Side-chain swaps in a nanobody modelled against a P-II family nitrogen regulator

Target, the P-II family nitrogen regulator of Kiloniella laminariae: MSDKKQPKLVVIITESVIETTLLTDLEVLGVKGFTISDVRGRGHRGTRAGEWGIDGNIRIEIVCGESLSDQILAFLEQKYYDNYAMITYCSDVSVIRPEKFLG

Starting binder, a nanobody (VHH): EVQLQASGGGLVQAGGSLRLSCAASGRNVIIPAMAWFRQAPGKEREFVTAIQGYGGSTSYTDSVKGRFTISRDNAKNTVYLEMNSLKPEDTAVYYCATVRGGDLDEDYEPSEVDYWGQGTQVTVSS

Here is the predicted structure of the unmutated complex.
């Protein structure tokens, strides 16, 4: 019935101080696996007082299906984007044994 | 704790339509995925359809695809089930439920429900 499922890679780059809260919320949404790395970078946006510095950032990578990726993006826009420095993007990926990541 | 109130059931002729509503109260900050199940007389509850809390993705069991549409209005904390082209086989008590999030690739089982609403009877006469 579902003829093809397109795995997605969701990348979230944000402030490390929200890591625990963010991961807890993502697990409630149904995220089961992720990778986190410490990263350095500077964001471009209309932040006040330079809230997004070069240090103290994390990158979270999530491989999942299209339904969950859409949910993650909508959730972050609704609950996180107004209050925290954050960049989120999604791309199509190919993975080995895609059923491991799709539910 | 989440409380679910389903309404909109009734008697309808085959080929007719009904709209069910499920209002949620006492919710957490995170909007859960929601599902409709149904139970025909003498049978176990079976999955009908689900919708994500965010992003609007949906899934349907095969027997209702193209006839039923789930939707939600987050401002009203309400989930709807539009049922069209109803058949006598659709006769059942319909339950709304919260389900744990994830990809909507598979039908949910009743054991995967977190909270059940009270049922509303749908009867389709021939």
């Amino acid at each position: 019935m579902s003829d093809k499922k397109q795995p997605k890679l969701v990348v979230i780059i944000t402030e490390s101080v929200i890591e625990t809260t963010l991961l807890t919320d993502l697990e409630v949404l149904g995220v089961k696996g992720f990778t986190i790395s410490d990263v350095r970078g500077r964001g471009h946006r209309g932040t006040r007082a330079g809230e997004w510095g070069i240090d103290g950032n994390i990158r979270i990578e999530i491989v999942c299906g299209e339904s969950l990726s859409d949910q993650i993006l909508a959730f972050l826009e609704q609950k996180y984007y107004d209050n925290y420095a954050m960049i989120t993007y999604c791309s199509d990926v190919s993975v080995i044994r895609p059923e491991k990541f799709l539910g | 704790e989440v409380q679910l109130q389903a309404s909109g059931g009734g008697l309808v002729q085959a080929g007719g339509s009904l709209r069910l509503s499920c209002a949620a109260s006492g919710r957490n900050v995170i909007i859960p995925a929601m599902a409709w199940f149904r139970q025909a007389p003498g049978k176990e509850r079976e999955f009908v359809t689900a919708i994500q809390g965010y992003g609007g993705s949906t899934s349907y069991t095969d027997s209702v695809k193209g006839r039923f549409t789930i939707s939600r209005d987050n401002a009203k904390n309400t989930v709807y089930l539009e049922m069209n082209s109803l058949k006598p086989e659709d006769t059942a008590v319909y339950y709304c439920a919260t389900v744990r999030g994830g990809d909507l690739d598979e039908d949910y089982e009743p054991s995967e429900v977190d909270y059940w609403g009270q049922g509303t009877q749908v009867t389709v006469s021939s």

The site spans two helical stretches of the target, Asp25 to Leu29 and Glu66 to Lys79, with nearby residues including Gly30, Gly65 and the chain's C-terminal end. The binder approaches it with all three CDR loops. Numbering is sequential along each chain and follows no antibody scheme. All structures and binding effects here are computed, not measured, and may be mistaken. Each mutant is built on and compared with the reference, the best design up to that point.

Y54D replaces the binder's Tyr54 in CDR2, which lies against target Leu29, Gln71, Ala74, Phe75 and Gln78 and makes a backbone hydrogen bond to Gln71. The prediction for this mutant is much weaker binding. No reliable pose emerges, probably because a short, charged side chain cannot cover a largely nonpolar patch.

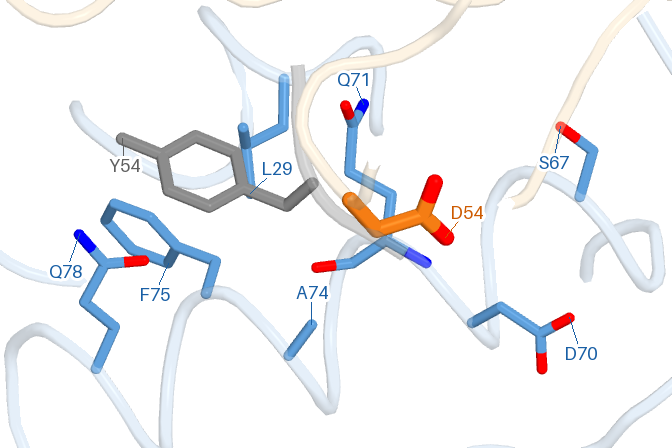
Y54D overlaid on the reference pose near target Leu29, Gln71, Ala74 and Phe75, with the old side chain gray, the new one orange and target residues blue. Here and below, any dashes link polar atoms that lie close in one sampled model; only those that persist from model to model count as bonds in the text.

D103I alters Asp103 in the binder's CDR3, which rests on target Gly65 and hydrogen-bonds to the backbone of Gly65 and Leu68. With this swap, predicted affinity falls sharply. The binder's placement becomes uncertain. Isoleucine cannot accept hydrogen bonds through its side chain, which likely leaves those backbone groups without a partner.

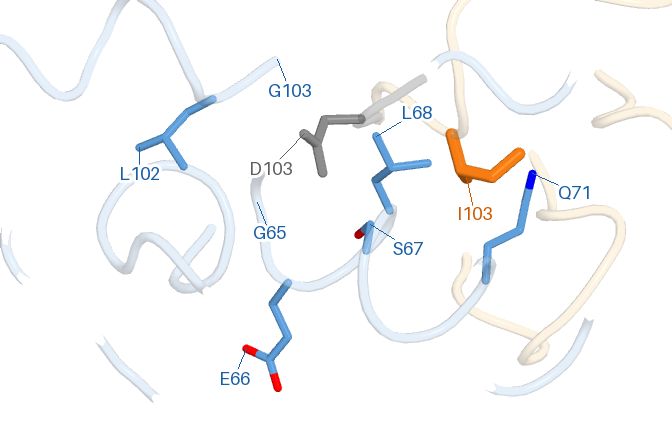
D103I beside target Gly65, Ser67 and Leu68.

S57N+R100Y changes the binder's Ser57, which grazes target Ser67 and Asp70, and Arg100, which has no stable contact. The computed effect is strongly unfavorable. No convincing complex forms, and the loss cannot be assigned to either swap.

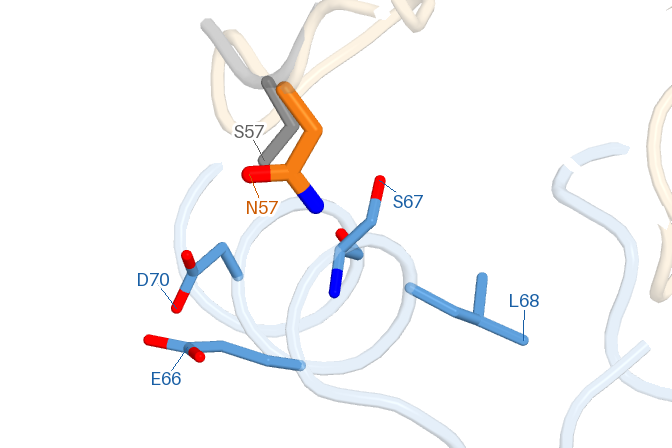
S57N overlaid on the reference pose near target Ser67 and Asp70.

D105Y replaces Asp105, a CDR3 residue with no persistent target contact. According to the model, the swap greatly decreases binding. The pose is unresolved and the contacts offer no explanation, although an altered loop shape is possible.

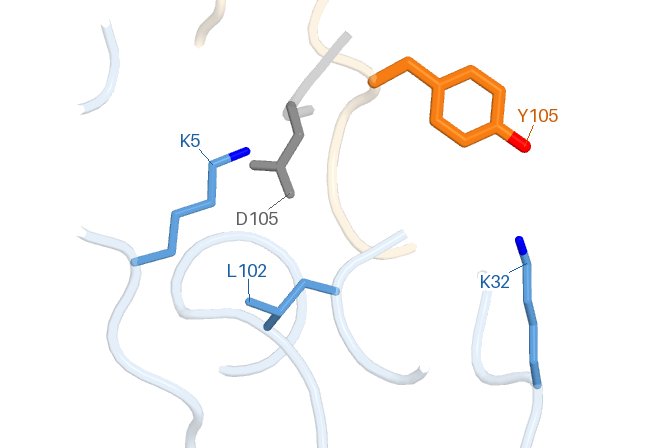
D105Y overlaid on the reference pose near target Lys5, Lys32 and Leu102.

D103E lengthens the binder's Asp103, the partner of the target backbone at Gly65 and Leu68, by one methylene. With this swap present, the binder's hold is expected to tighten. Glu103 keeps those bonds, adds bonds to the backbone and side chain of target Ser67, and extends its packing to target Leu68, Leu102 and Gly103. The longer arm probably seats the carboxylate better at the start of the helix, where exposed backbone NH groups welcome a negative charge. This mutant becomes the reference.

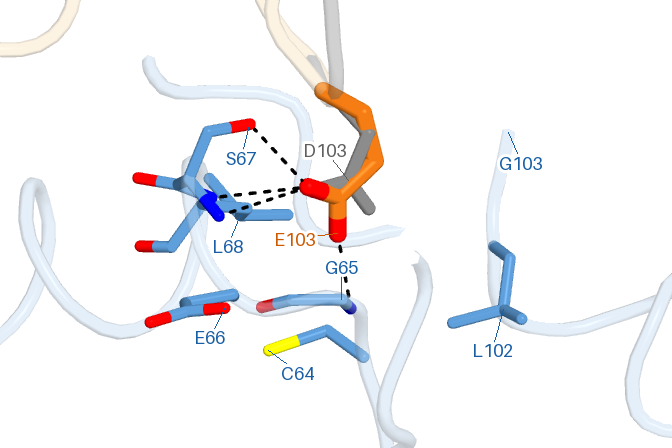
D103E among target Gly65, Ser67, Leu68, Leu102 and Gly103.

G101N+E103T changes the binder's Gly101, which brushes target Val28, Leu29 and Gly30, and Glu103, with its bonds to Gly65, Ser67 and Leu68. This mutant is predicted to bind far less well. It has no dependable pose. Threonine is short and uncharged and may miss the backbone groups, but Asn101 could also contribute.

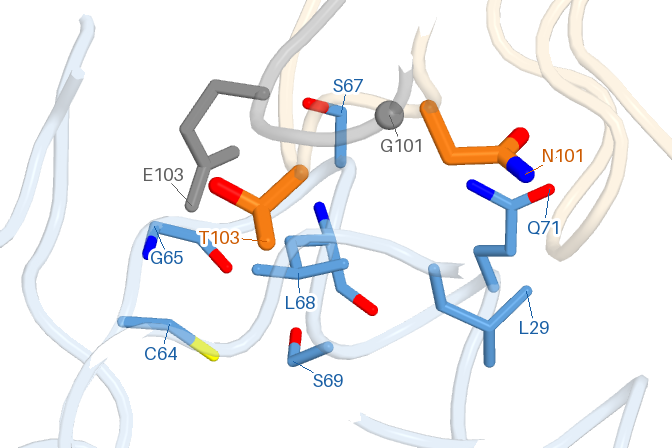
G101N+E103T overlaid on the reference pose near target Leu29, Gly65, Ser67 and Leu68.

S57D places an acid at the binder's Ser57, which now only skims target Asp70. Modelled affinity drops steeply, and the binder cannot be placed with confidence. Repulsion from Asp70 is plausible, as is crowding, which might also apply to the earlier asparagine.

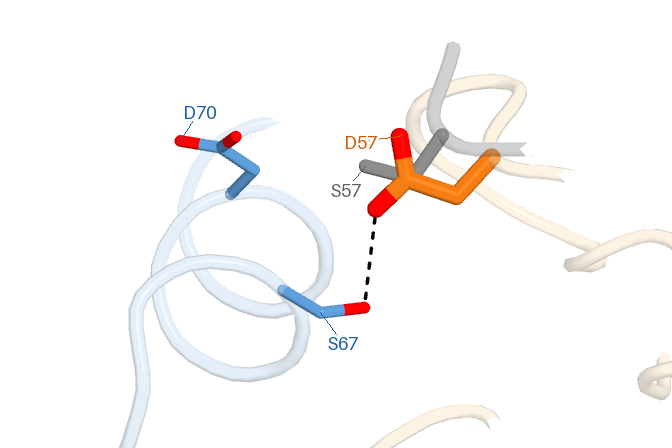
S57D beside target Ser67 and Asp70.

G55T+E112D changes the binder's Gly55, in marginal contact with target Ala74, and Glu112, which has no steady partner. The computed effect is favorable. Thr55 settles against target Asp70 and Gln71, and binder Tyr54 gains a backbone hydrogen bond to Gln78, while binder Gln52 loses contacts with Ser67 and Gln71. Asp112 makes no lasting contact. The added packing at position 55 is a plausible cause, but neither swap is tested alone. Both pass into the reference.

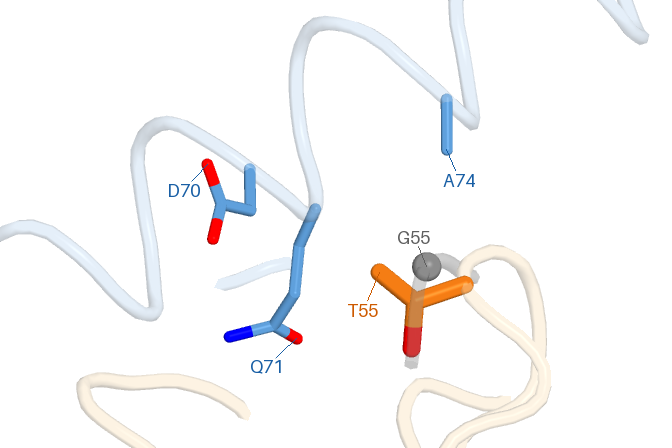
G55T beside target Asp70, Gln71 and Ala74.

Y54I replaces the binder's Tyr54, now packed against target Leu29, Ala74, Phe75 and Gln78, with a backbone bond to Gln78. In the model, binding decreases greatly, and no trustworthy pose remains. Nonpolar character alone seems insufficient, perhaps because a branched side chain lacks the ring's reach and flat face.

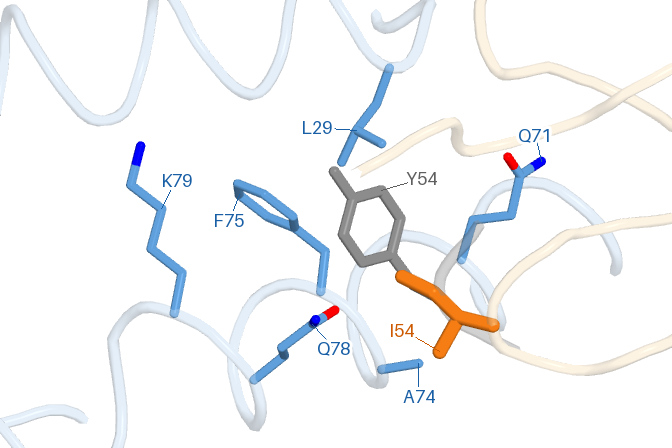
Y54I among target Leu29, Ala74, Phe75 and Gln78.

E103H exchanges the binder's Glu103, bonded to the target backbone at Gly65, Ser67 and Leu68, for histidine. With it in place, the hold is expected to loosen severely. The complex is poorly defined. Histidine can form hydrogen bonds, but its rigid ring probably cannot substitute for a carboxylate's charge and geometry.

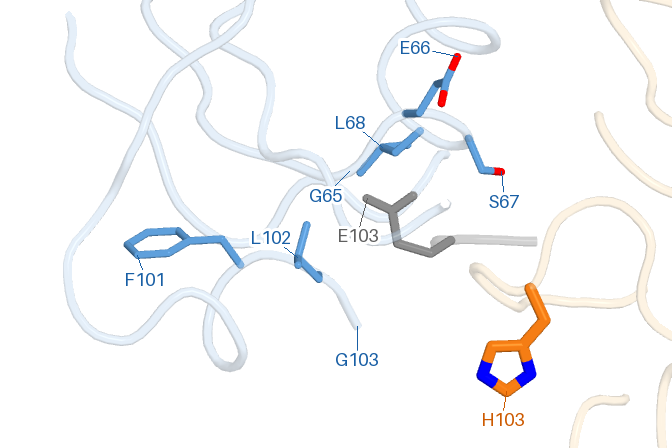
E103H overlaid on the reference pose near target Gly65, Ser67 and Leu68.

T55I alters the binder's Thr55, which sits against target Asp70 and Gln71. The prediction is a much poorer binder. Ile55 keeps that packing and even adds a backbone bond to Gln71, so the contacts do not explain the loss. A larger, wholly nonpolar group may be ill suited to these polar neighbours.

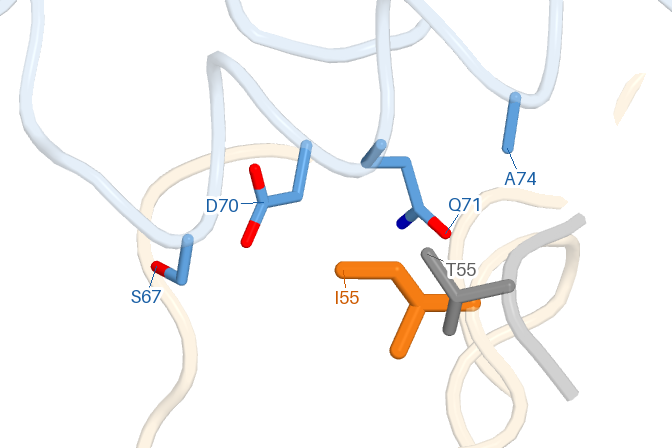
T55I beside target Asp70, Gln71 and Ala74.

G102S adds a small side chain to the binder's Gly102, whose backbone hydrogen-bonds to the backbone of target Leu29 and to Gln71. Predicted affinity holds roughly steady. Ser102 loses those bonds and only lightly touches target Leu29, Gly30 and Leu68. Binder Glu103 gives up the Gly65 and Ser67 backbone for that of Lys32, while binder Ile30 gains packing on Leu29 and Gln52 a bond to Gln71. These gains and losses may cancel. The reference keeps glycine.

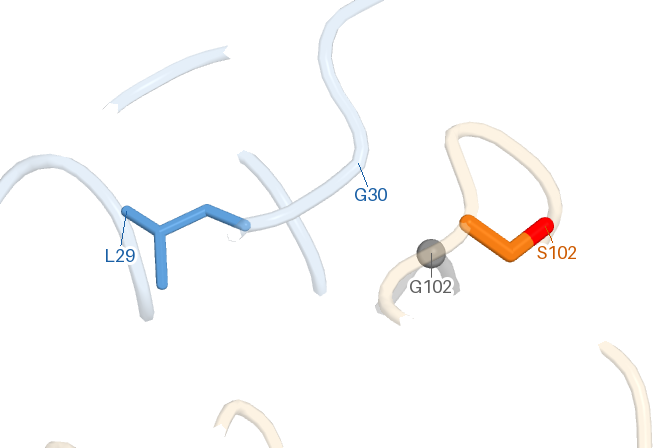
G102S beside target Leu29 and Gly30.

Y54N+G101Q changes the binder's Tyr54, on the patch around target Leu29 and Phe75, and Gly101, at the fringe of Val28, Leu29 and Gly30. The computed effect is highly unfavorable, with no credible pose. Losing the ring could be enough, given the other swaps at position 54, but the share due to Gln101 is unknown.

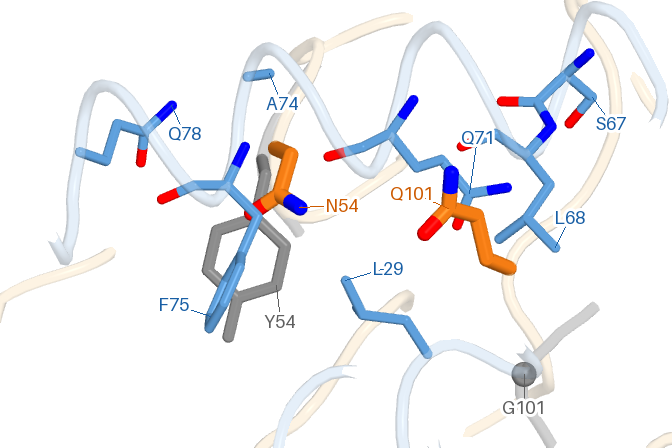
Y54N+G101Q overlaid on the reference pose near target Leu29, Gln71, Phe75 and Gln78.

Y54K puts lysine in place of the binder's Tyr54 and its contacts with target Leu29, Ala74, Phe75 and Gln78. The model indicates a large decrease in binding and finds no settled pose. Lysine has length, but a flexible chain with a charged tip likely covers this patch poorly.

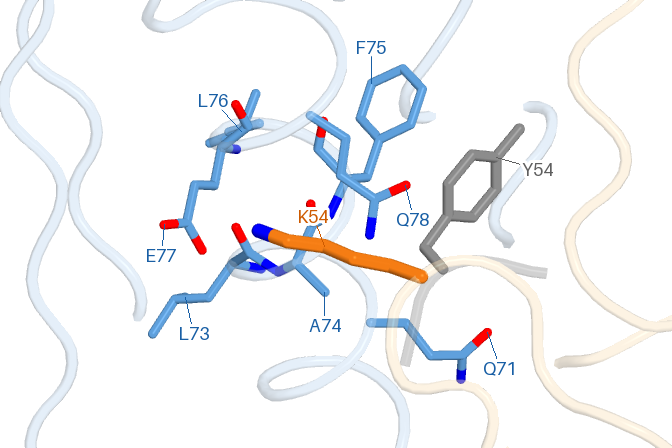
Y54K overlaid on the reference pose near target Ala74, Phe75 and Gln78.

G102L puts leucine at the binder's Gly102, the backbone partner of target Leu29 and Gln71. Given this swap, the hold is expected to weaken greatly. The new leucine makes no stable contact, and binder Glu103 loses Gly65 and its bond to the Leu68 backbone, although binder Gln52 gains contacts with Ser67 and Gln71. The loop apparently accommodates serine but is displaced by a bulkier group.

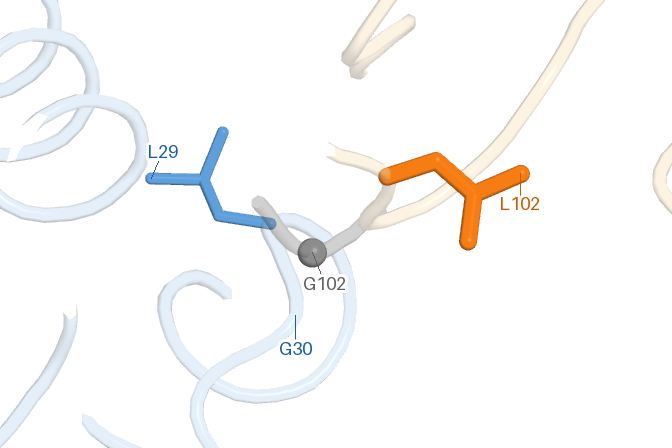
G102L beside target Leu29 and Gly30.

G53W introduces tryptophan at the binder's Gly53, which makes only glancing contact with target Gln78. This mutant is predicted to bind better. Trp53 forms a backbone hydrogen bond to target Gln71, binder Gln52 regains the Ser67 backbone and its packing on Gln71, and Glu103 bonds to the Ser67 side chain. Binder Tyr54 stops packing on Gln78. The indole itself shows no packing on the target, so it may act by shaping CDR2. The swap joins the reference.

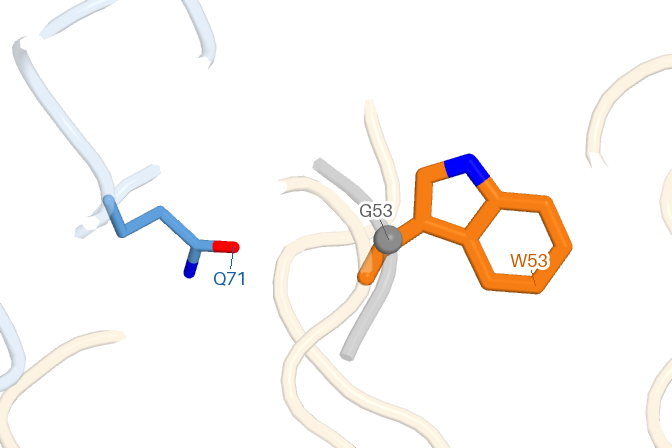
G53W beside target Gln71.

E103Y replaces the binder's Glu103, which bonds to the target backbone at Gly65, Ser67 and Leu68 and to the Ser67 side chain. Computed affinity falls a long way. Tyr103 makes none of these bonds and packs only against target Gly103, while binder Gln52 shifts from the backbone of Ser67 to its side chain. An aromatic ring seems unable to do the carboxylate's job.

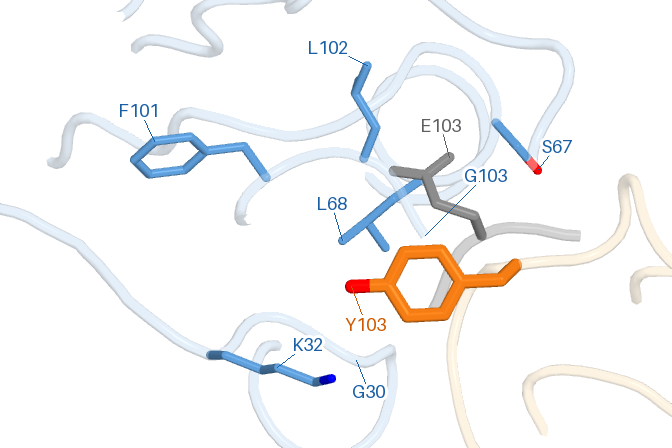
E103Y near target Ser67, Leu68, Leu102 and Gly103.

D107E lengthens the binder's Asp107, a CDR3 residue without a regular target partner. The predicted effect is essentially nil. Glu107 also stays clear of the target and preserves the charge, which probably explains the tolerance. The reference is unchanged.

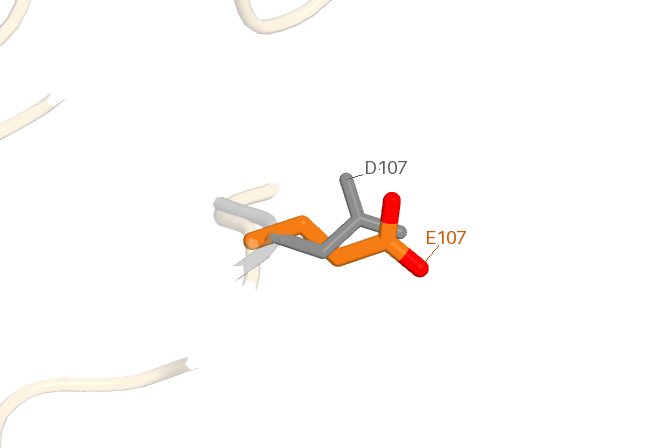
D107E, with no target residue close enough to be drawn.

P110V replaces the binder's Pro110, which has no sustained contact with the target. According to the model, binding is largely unaffected. Val110 likewise makes no steady contact, and proline's rigidity appears dispensable here. The swap is not carried forward.

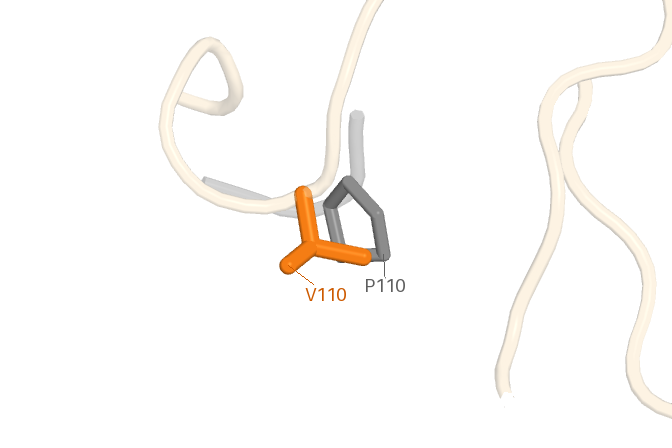
P110V, with no target residue close enough to be drawn.

The best design overall is G53W+G55T+D103E+E112D. It is predicted to bind far better than the starting nanobody, and its interface is modelled with confidence.

Final binder: EVQLQASGGGLVQAGGSLRLSCAASGRNVIIPAMAWFRQAPGKEREFVTAIQWYTGSTSYTDSVKGRFTISRDNAKNTVYLEMNSLKPEDTAVYYCATVRGGELDEDYEPSDVDYWGQGTQVTVSS

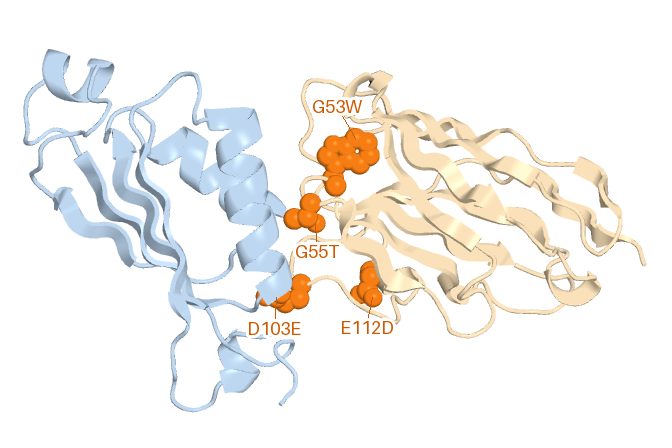
The final complex, with the target pale blue, the binder pale orange and side chains that differ from the start as orange spheres.

The predictions favor a binder with two main anchors. One is an acid at binder position 103, preferably glutamate, facing the target backbone at Gly65, Ser67 and Leu68. The other is tyrosine at binder position 54, covering target Leu29, Ala74 and Phe75, with backbone bonds to Gln71 and Gln78. Nonpolar or ring-bearing replacements at 103, and charged or aliphatic ones at 54, are strongly disfavored, although no other aromatic is tested at 54.

Around these anchors, the models favor tryptophan at binder position 53 and glycine or serine at 102, next to target Leu29. Threonine suits binder position 55, against target Asp70 and Gln71, though its predicted benefit is seen only together with Asp112. Binder Ile30 and Pro32 pack on the helix bearing target Val28, and binder Gln52 and Leu104 bond to Ser67, but none of these is varied. The predictions argue against isoleucine at binder position 55, aspartate at 57, leucine at 102 and tyrosine at 105. The last shows that a residue without target contacts is not necessarily free to change, even though the swaps at 107 and 110 are tolerated.